Mutating a minibinder against a bacterial CHRD domain protein

The starting design is a 91-residue minibinder modelled against a CHRD domain-containing protein from Acetobacteraceae, possibly a single domain of it. Every structure here is computed, and every effect on binding is a prediction rather than a measurement.

Target: MRCHSEFCGRSQYMIRSYLFAGLTLAAPVLAVAPAEARTQHVTGQFTPAAGVTETPSGSVTATLDDKKNLVTYHITWKGLSGPVMAAHFHGPADPGQDAGVLAPISGPYTSPLRGAVILTPEQVTALRAGRVYVNLHTAAHPDGEARAQLQVR

Starting design: MEDYDIELILEDEDGEEVTVYLSKEGLKYERGDEDGFPYYILDVYEEGEEEPSLVVFLIEGDRFQFSSLSSLYKENKELLIEAFFELKKMQ

Modelled complex:
Amino acid sequence: MRCHSEFCGRSQYMIRSYLFAGLTLAAPVLAVAPAEARTQHVTGQFTPAAGVTETPSGSVTATLDDKKNLVTYHITWKGLSGPVMAAHFHGPADPGQDAGVLAPISGPYTSPLRGAVILTPEQVTALRAGRVYVNLHTAAHPDGEARAQLQVR
Amino acid sequence: MEDYDIELILEDEDGEEVTVYLSKEGLKYERGDEDGFPYYILDVYEEGEEEPSLVVFLIEGDRFQFSSLSSLYKENKELLIEAFFELKKMQ
Repeated sequence: MRCHSEFCGRSQYMIRSYLFAGLTLAAPVLAVAPAEARTQHVTGQFTPAAGVTETPSGSVTATLDDKKNLVTYHITWKGLSGPVMAAHFHGPADPGQDAGVLAPISGPYTSPLRGAVILTPEQVTALRAGRVYVNLHTAAHPDGEARAQLQVR
Repeated sequence: MEDYDIELILEDEDGEEVTVYLSKEGLKYERGDEDGFPYYILDVYEEGEEEPSLVVFLIEGDRFQFSSLSSLYKENKELLIEAFFELKKMQ
């Protein structure tokens, strides 16, 4: 292990201050209010994957924090052929098309399942475009048993 | 020089050392949505950087999740996990 123990002395904050020299203007200077953080709601409903005779159901609900590119999610399911063995976010893909793994979903895979994942800006763009889905894998359906295409409101 | 509580020396895949700084103020507890399921966001400041990178820790019962986009942080996740628990004790 390469940490220094307790590793540390305490430190005081250092704050940088910048002085602005302004030009005198005849027109009024508009003050810009700080932008508020934005969150968006994400939802999806599980439907059976192609060729699946089971009737899985359930949902994905999540929030996307635009400043952090952070998705926090809550996933529920029932009616699968057996226990979930793996789950992933996939994309970019339109409904009815498949894509590779975009981000993992960690186990254990019990419903309800909660988690959080940081996405790249490109992955957030795909999510906003409705081109991300969650896939649930089971032993009977290792390529996926249930799929939820995600929509951002 | 940044104020910090923990300094870590991480090693990238080429063996190059990267110094990061962590603080208890940079560890934020979040509930997420209404279910009260806790998760933490940790700001990780690399030496010389003004903007932090983020690491997410999620704990629920026996579930523990580590999330990062950085291969450096993933390769050194055990150090970051240890630091996370030390920072939690400081709060």

The binder lays its strands across the target's. Binder Tyr39, Val56 and Leu58 cover target Leu70, Thr72, Gly115 and Ile118, while binder Ile41 and Leu54 rest against target Lys68. Binder Phe37 and Glu60 meet target Arg114, and binder Arg63 and Gln65 supply hydrogen bonds. Each trial makes one mutation in the working design, the best so far, and is judged against it.

Trial 1 makes E82F, which is predicted to leave binding about the same. This position in the binder's helix trades contact with target Met1 for contact with target Phe7, and the pose shifts. Exchanging one peripheral contact for another seems to add little, and Glu82 stays.

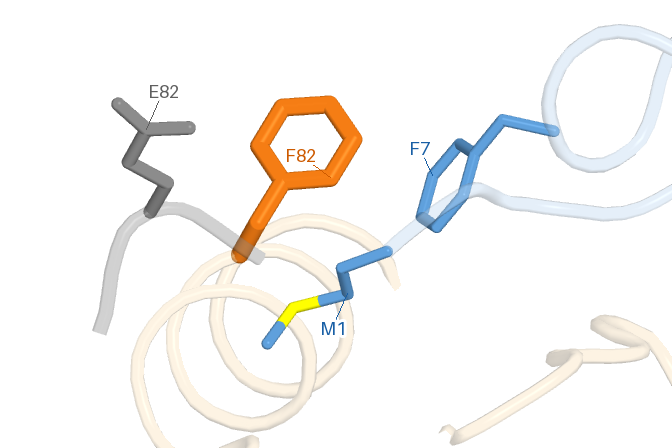
E82F with target Met1 and Phe7, showing the old side chain in gray, the new one in orange and target residues in blue. Each close-up shows one of several predicted models, with close polar atoms joined by dashes; the description keeps to bonds found in a majority of the models.

In trial 2, E60D is predicted to boost binding. Glu60, on the binder's fifth strand, lies against target Arg114 and forms a salt bridge with it. Aspartate keeps the bridge, loses the packing and comes with a shifted pose. The shorter acid may hold the same charge pair with less flexibility to give up. E60D enters the working design.

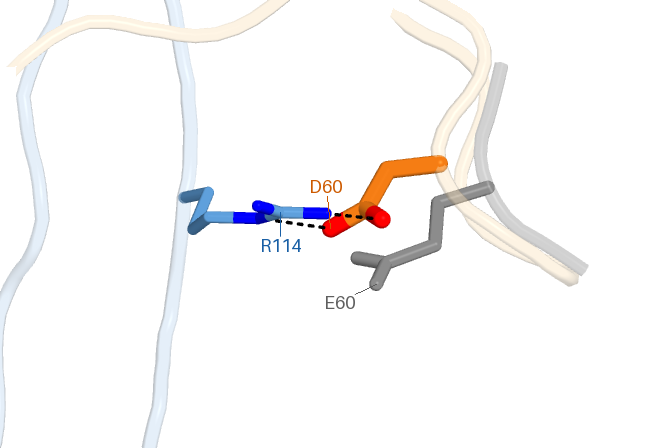
E60D with target Arg114.

Trial 3 tests F37K, a large predicted loss. In the working design, the binder's loop residue Phe37 nestles against target Thr72, Tyr73, Arg114 and Gly115. With lysine, no reliable placement of the binder emerges, so there are no new contacts to read. Losing the ring and putting a positive charge beside the arginine could both contribute. Phe37 is retained.

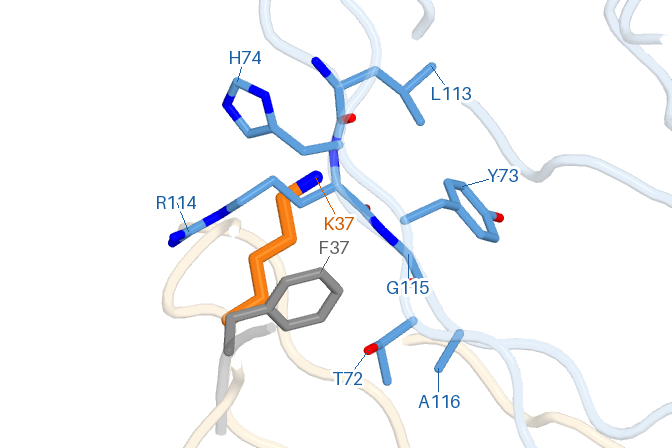
F37K, laid onto the earlier design's pose, with target residues including Thr72, Tyr73, Arg114 and Gly115.

Trial 4 brings D35N, predicted to be harmless but no help. Asp35, in the same binder loop, has no consistent partner on the target. After a shift in pose, asparagine only grazes target Thr61, Thr63 and Thr72. Removing the charge apparently achieves little by itself, and the mutation is set aside.

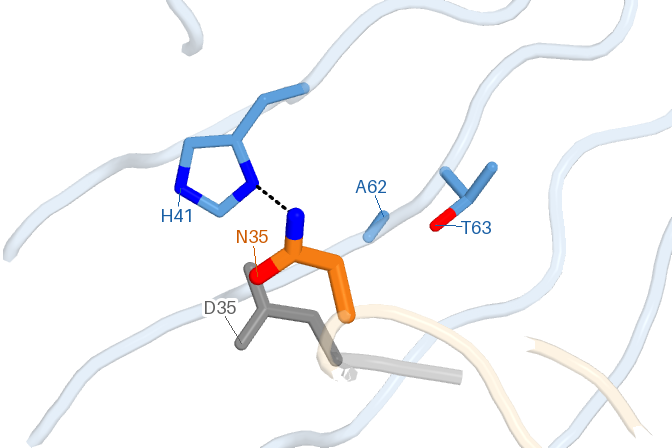
D35N with target His41, Ala62 and Thr63, the old binder laid onto the new pose.

With D35Y in trial 5, the modelled interaction gets stronger. Where aspartate made no lasting contact, tyrosine packs against target His41, Thr43, Thr61 and Ala62, and its backbone hydrogen-bonds to Thr61 and to the backbone of Ala62. Its neighbours join in: binder Asp33 bonds to target His41, and the backbones of binder Gly36 and Phe37 bond to target Thr63 and Thr72, respectively. Tyrosine seems to reach a patch that aspartate and asparagine cannot cover, settling the whole loop onto the target's strands. D35Y is carried forward.

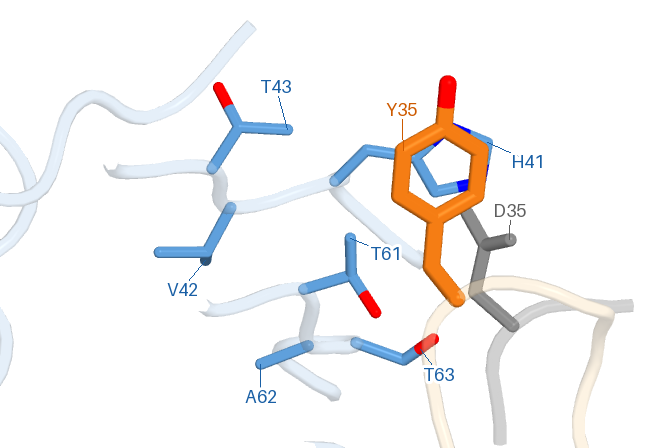
D35Y with target residues including His41, Thr43, Thr61 and Ala62.

Trial 6, G32S, is predicted to diminish binding. The binder's loop residue Gly32 has no regular target contact, and serine merely brushes target Thr72. The pose moves, and binder Asp33 loses hydrogen bonds to target His41 and Thr63. Binder Tyr35 leaves His41, though it gains contact with target His74 and a bond to the backbone of target Thr61. Glycine may permit a loop shape that serine resists, and it stays.

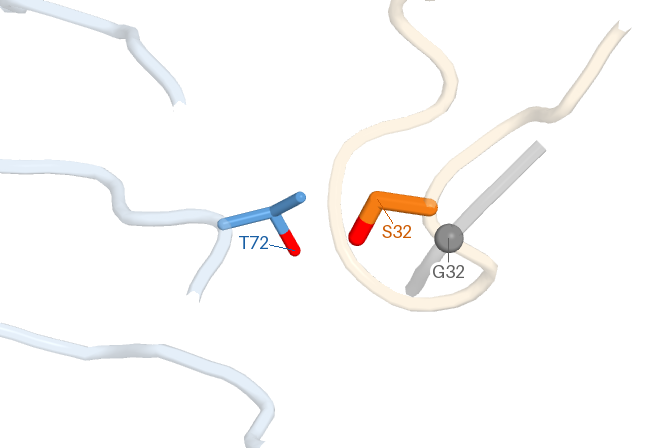
G32S with target Thr72, the old binder laid onto the new pose.

Trial 7 makes F37V, and predicted binding is essentially unchanged. Valine preserves the backbone hydrogen bond to target Thr72 and the contact with target Arg114, and also packs against Thr72 and His74 there. As the pose adjusts, binder Leu58 moves from target Ala116 to Arg114, and binder Gln65 loses its bond to the Arg114 backbone. The gains and losses may cancel, and a ring appears not to be essential here. The working design keeps Phe37.

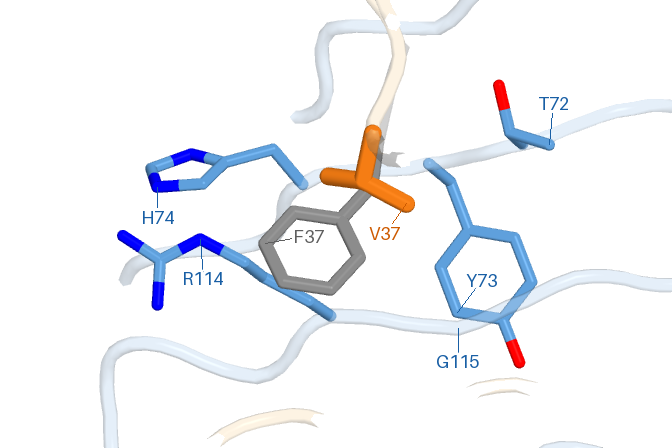
F37V with target residues including Thr72, His74 and Arg114, the old binder laid onto the new pose.

In trial 8, F37L is predicted to be very harmful. Leucine makes the same contacts with target Thr72 and Arg114 as phenylalanine, but the surrounding loop loosens. Binder Asp33 loses its bond to target His41, and the Tyr35 backbone lets go of target Thr61 and Ala62. Since valine is tolerated, neither a smaller size nor the missing ring explains this alone. Leucine's particular shape may suit the loop poorly. The mutation is dropped.

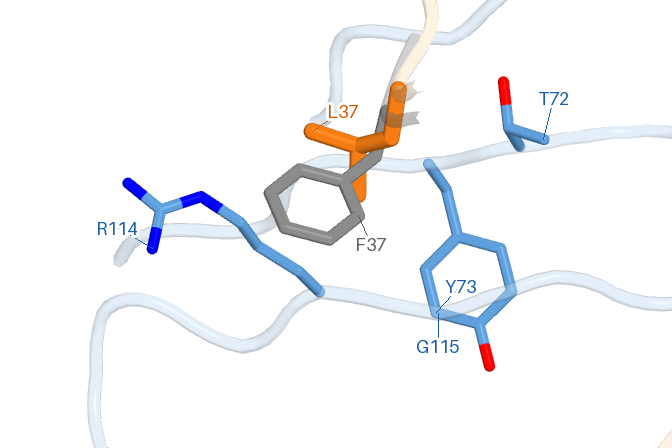
F37L with target Thr72, Tyr73, Arg114 and Gly115.

Trial 9 introduces R63G, and the modelled interaction becomes much weaker. From the binder's sixth strand, Arg63 reaches a target loop, lying against Pro108 and hydrogen-bonding to Thr110. Glycine does neither. The pose shifts, and although binder Leu54 gains contact with target Lys68, binder Asp33 and Tyr35 lose their bonds to target His41, Thr61 and Ala62. The long arginine probably helps fix the binder's orientation, and glycine may also destabilize the strand. Arg63 remains.

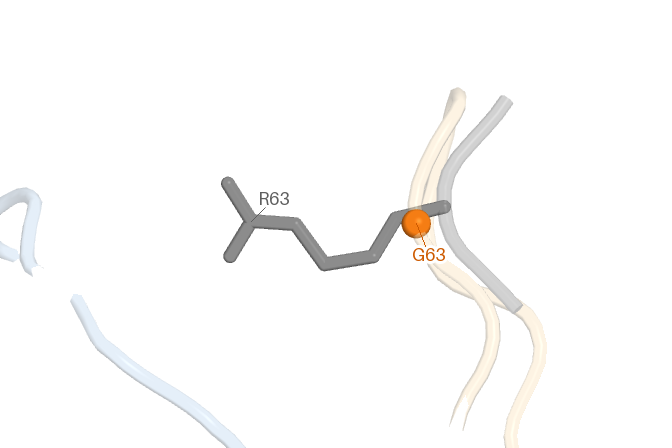
R63G, the old binder laid onto the new pose, with no target residue near enough to draw.

Trial 10 tests Q65M, which is predicted to diminish binding sharply. Gln65, also on the sixth strand, hydrogen-bonds to the backbone of target Arg114 and Ala116. Methionine only leans on target Gly115. In the altered pose binder Phe37 also meets Gly115, but the backbone bonds from binder Tyr35 and Phe37 to the target disappear. Exposed backbone needs a polar partner, a role that glutamine's amide likely fills better than a greasy chain of similar length. Gln65 is kept.

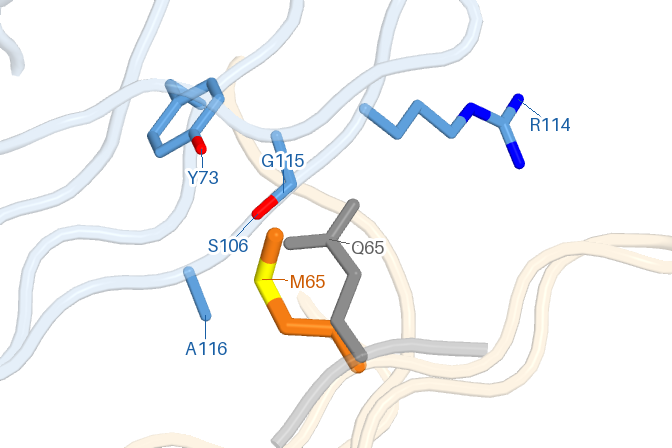
Q65M with target residues including Arg114, Gly115 and Ala116.

For trial 11 the mutation is L54F, a predicted gain. Leu54, on the binder's fifth strand, now hardly reaches target Ile118, whereas phenylalanine packs against both Ile118 and target Lys68. Binder Ser67 exchanges a hydrogen bond to the Ile118 backbone for packing on that residue, and binder Gln65 loses its bond to the target's Arg114 backbone. The larger ring plausibly fills the space between the isoleucine and the lysine's hydrocarbon stem well enough to outweigh those losses. L54F joins the working design.

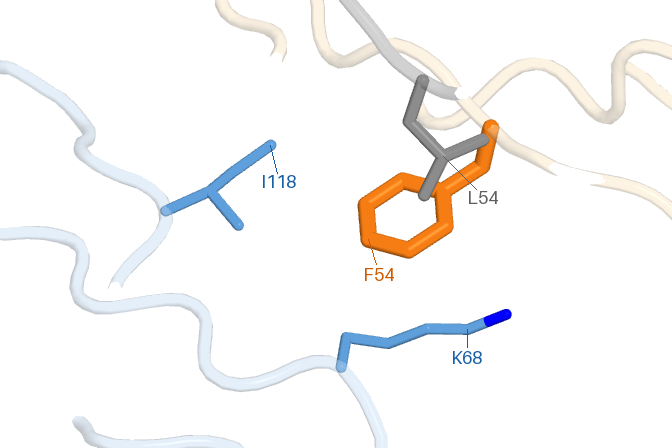
L54F with target Lys68 and Ile118.

Trial 12 repeats F37L, now alongside Phe54, and it is predicted to be harmful. Leucine again retains the contacts with target Thr72 and Arg114, but the pose shifts and the backbone of binder Tyr35 loses its bond to target Thr61. The penalty is milder than in trial 8, yet in both settings the disturbance shows up in the neighbouring loop residues. Phe37 stays.

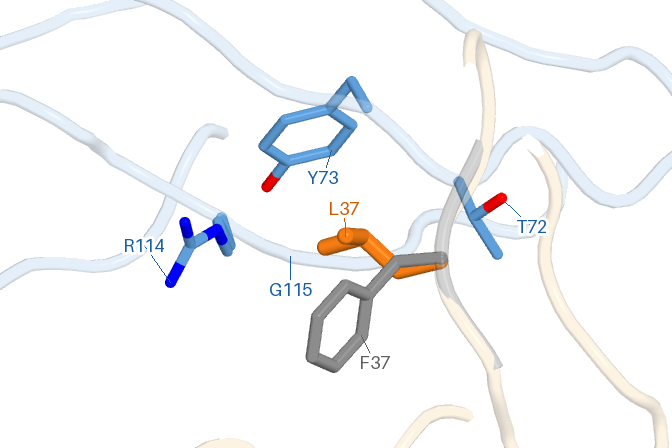
F37L with target Thr72, Tyr73, Arg114 and Gly115, the old binder laid onto the new pose.

Trial 13 makes Y35F, and the modelled interaction weakens. Phenylalanine reproduces tyrosine's packing on target His41, Thr43, Thr61 and Ala62, along with its backbone hydrogen bonds, so the contacts do not explain the result. The hydroxyl is the only chemical difference, and it may suit this fairly polar patch. The working design retains Tyr35.

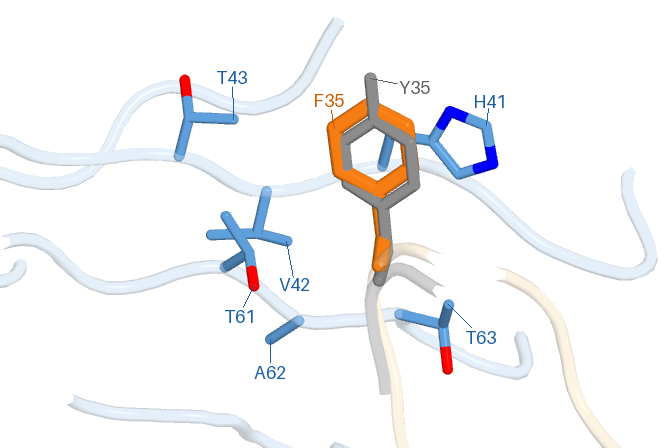
Y35F with target residues including His41, Thr43, Thr61 and Ala62.

In trial 14, I41E is predicted to be helpful. Ile41, on the binder's fourth strand, rests against target Lys68. Glutamate keeps that contact and adds a salt bridge. Lysine offers both a nonpolar stem and a charged tip, and glutamate appears to satisfy both where isoleucine serves only the stem. I41E is adopted.

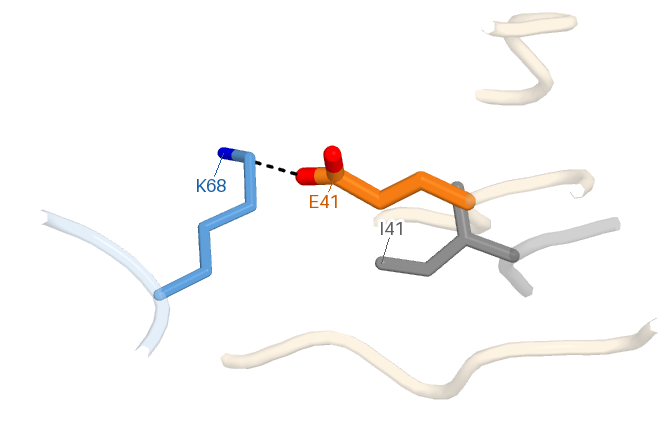
I41E with target Lys68.

Trial 15, E41P, gives a large predicted loss. Proline forfeits the salt bridge and scarcely contacts target Lys68. The pose changes: binder Phe37 gains contact with target Gly115, but the backbones of binder Tyr35 and Phe37 release target Thr61 and Thr72, and binder Asp60 stops packing against target Arg114. Proline lacks a backbone NH and fits poorly within strands, so it probably distorts the binder's sheet as well. Glu41 is kept.

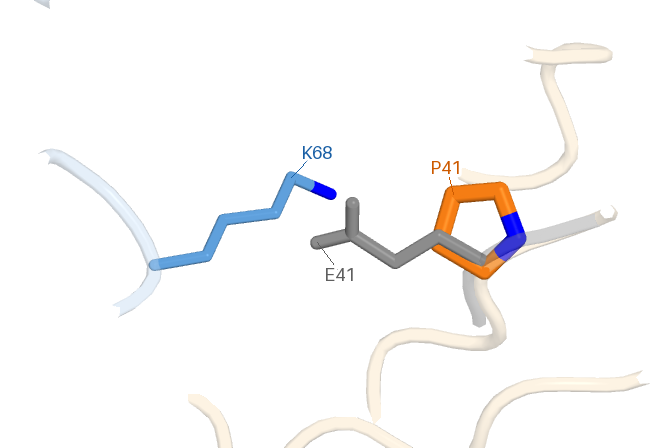
E41P with target Lys68, the old binder laid onto the new pose.

The best design overall carries E60D, D35Y, L54F and I41E. It is predicted to bind far better than the starting design, and its interface is modelled with confidence.

Final design: MEDYDIELILEDEDGEEVTVYLSKEGLKYERGDEYGFPYYELDVYEEGEEEPSFVVFLIDGDRFQFSSLSSLYKENKELLIEAFFELKKMQ

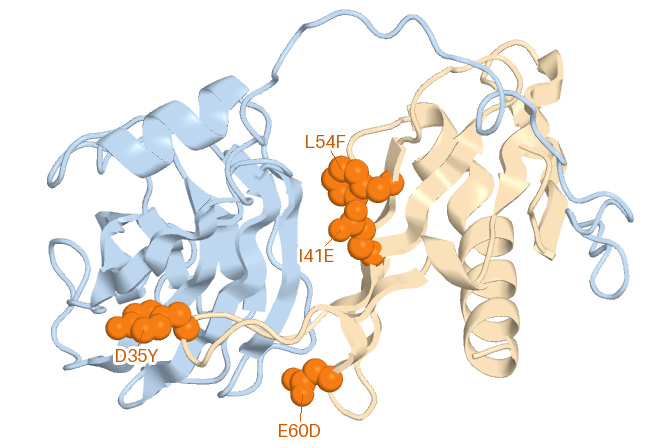
The final complex, with the target in pale blue, the binder in pale orange and the side chains that differ from the start as orange spheres.

For this target, the predictions favor a binder that covers the strands with nonpolar side chains and answers the nearby positive charges with acids. Binder Asp60 pairs with target Arg114, and binder Glu41 with target Lys68, while binder Phe54 fills in between Lys68 and target Ile118. Binder Tyr39, Val56, Leu58 and Leu69 also pack at the interface, though no trial varies them. On the sixth strand, the predictions favor polar side chains: Arg63 for the target loop around Pro108 and Thr110, and Gln65 for the backbone of target Arg114 and Ala116.

In the binder's loop, they favor tyrosine at position 35, over the target's His41 and Thr61 patch, with glycine at 32 and phenylalanine or valine at 37. They disfavor serine at 32, phenylalanine in place of Tyr35, lysine or leucine at 37, proline at 41, glycine at 63 and methionine at 65. Many of these predicted losses coincide with broken backbone hydrogen bonds at binder Tyr35, so that loop is worth checking after any mutation, even a distant one.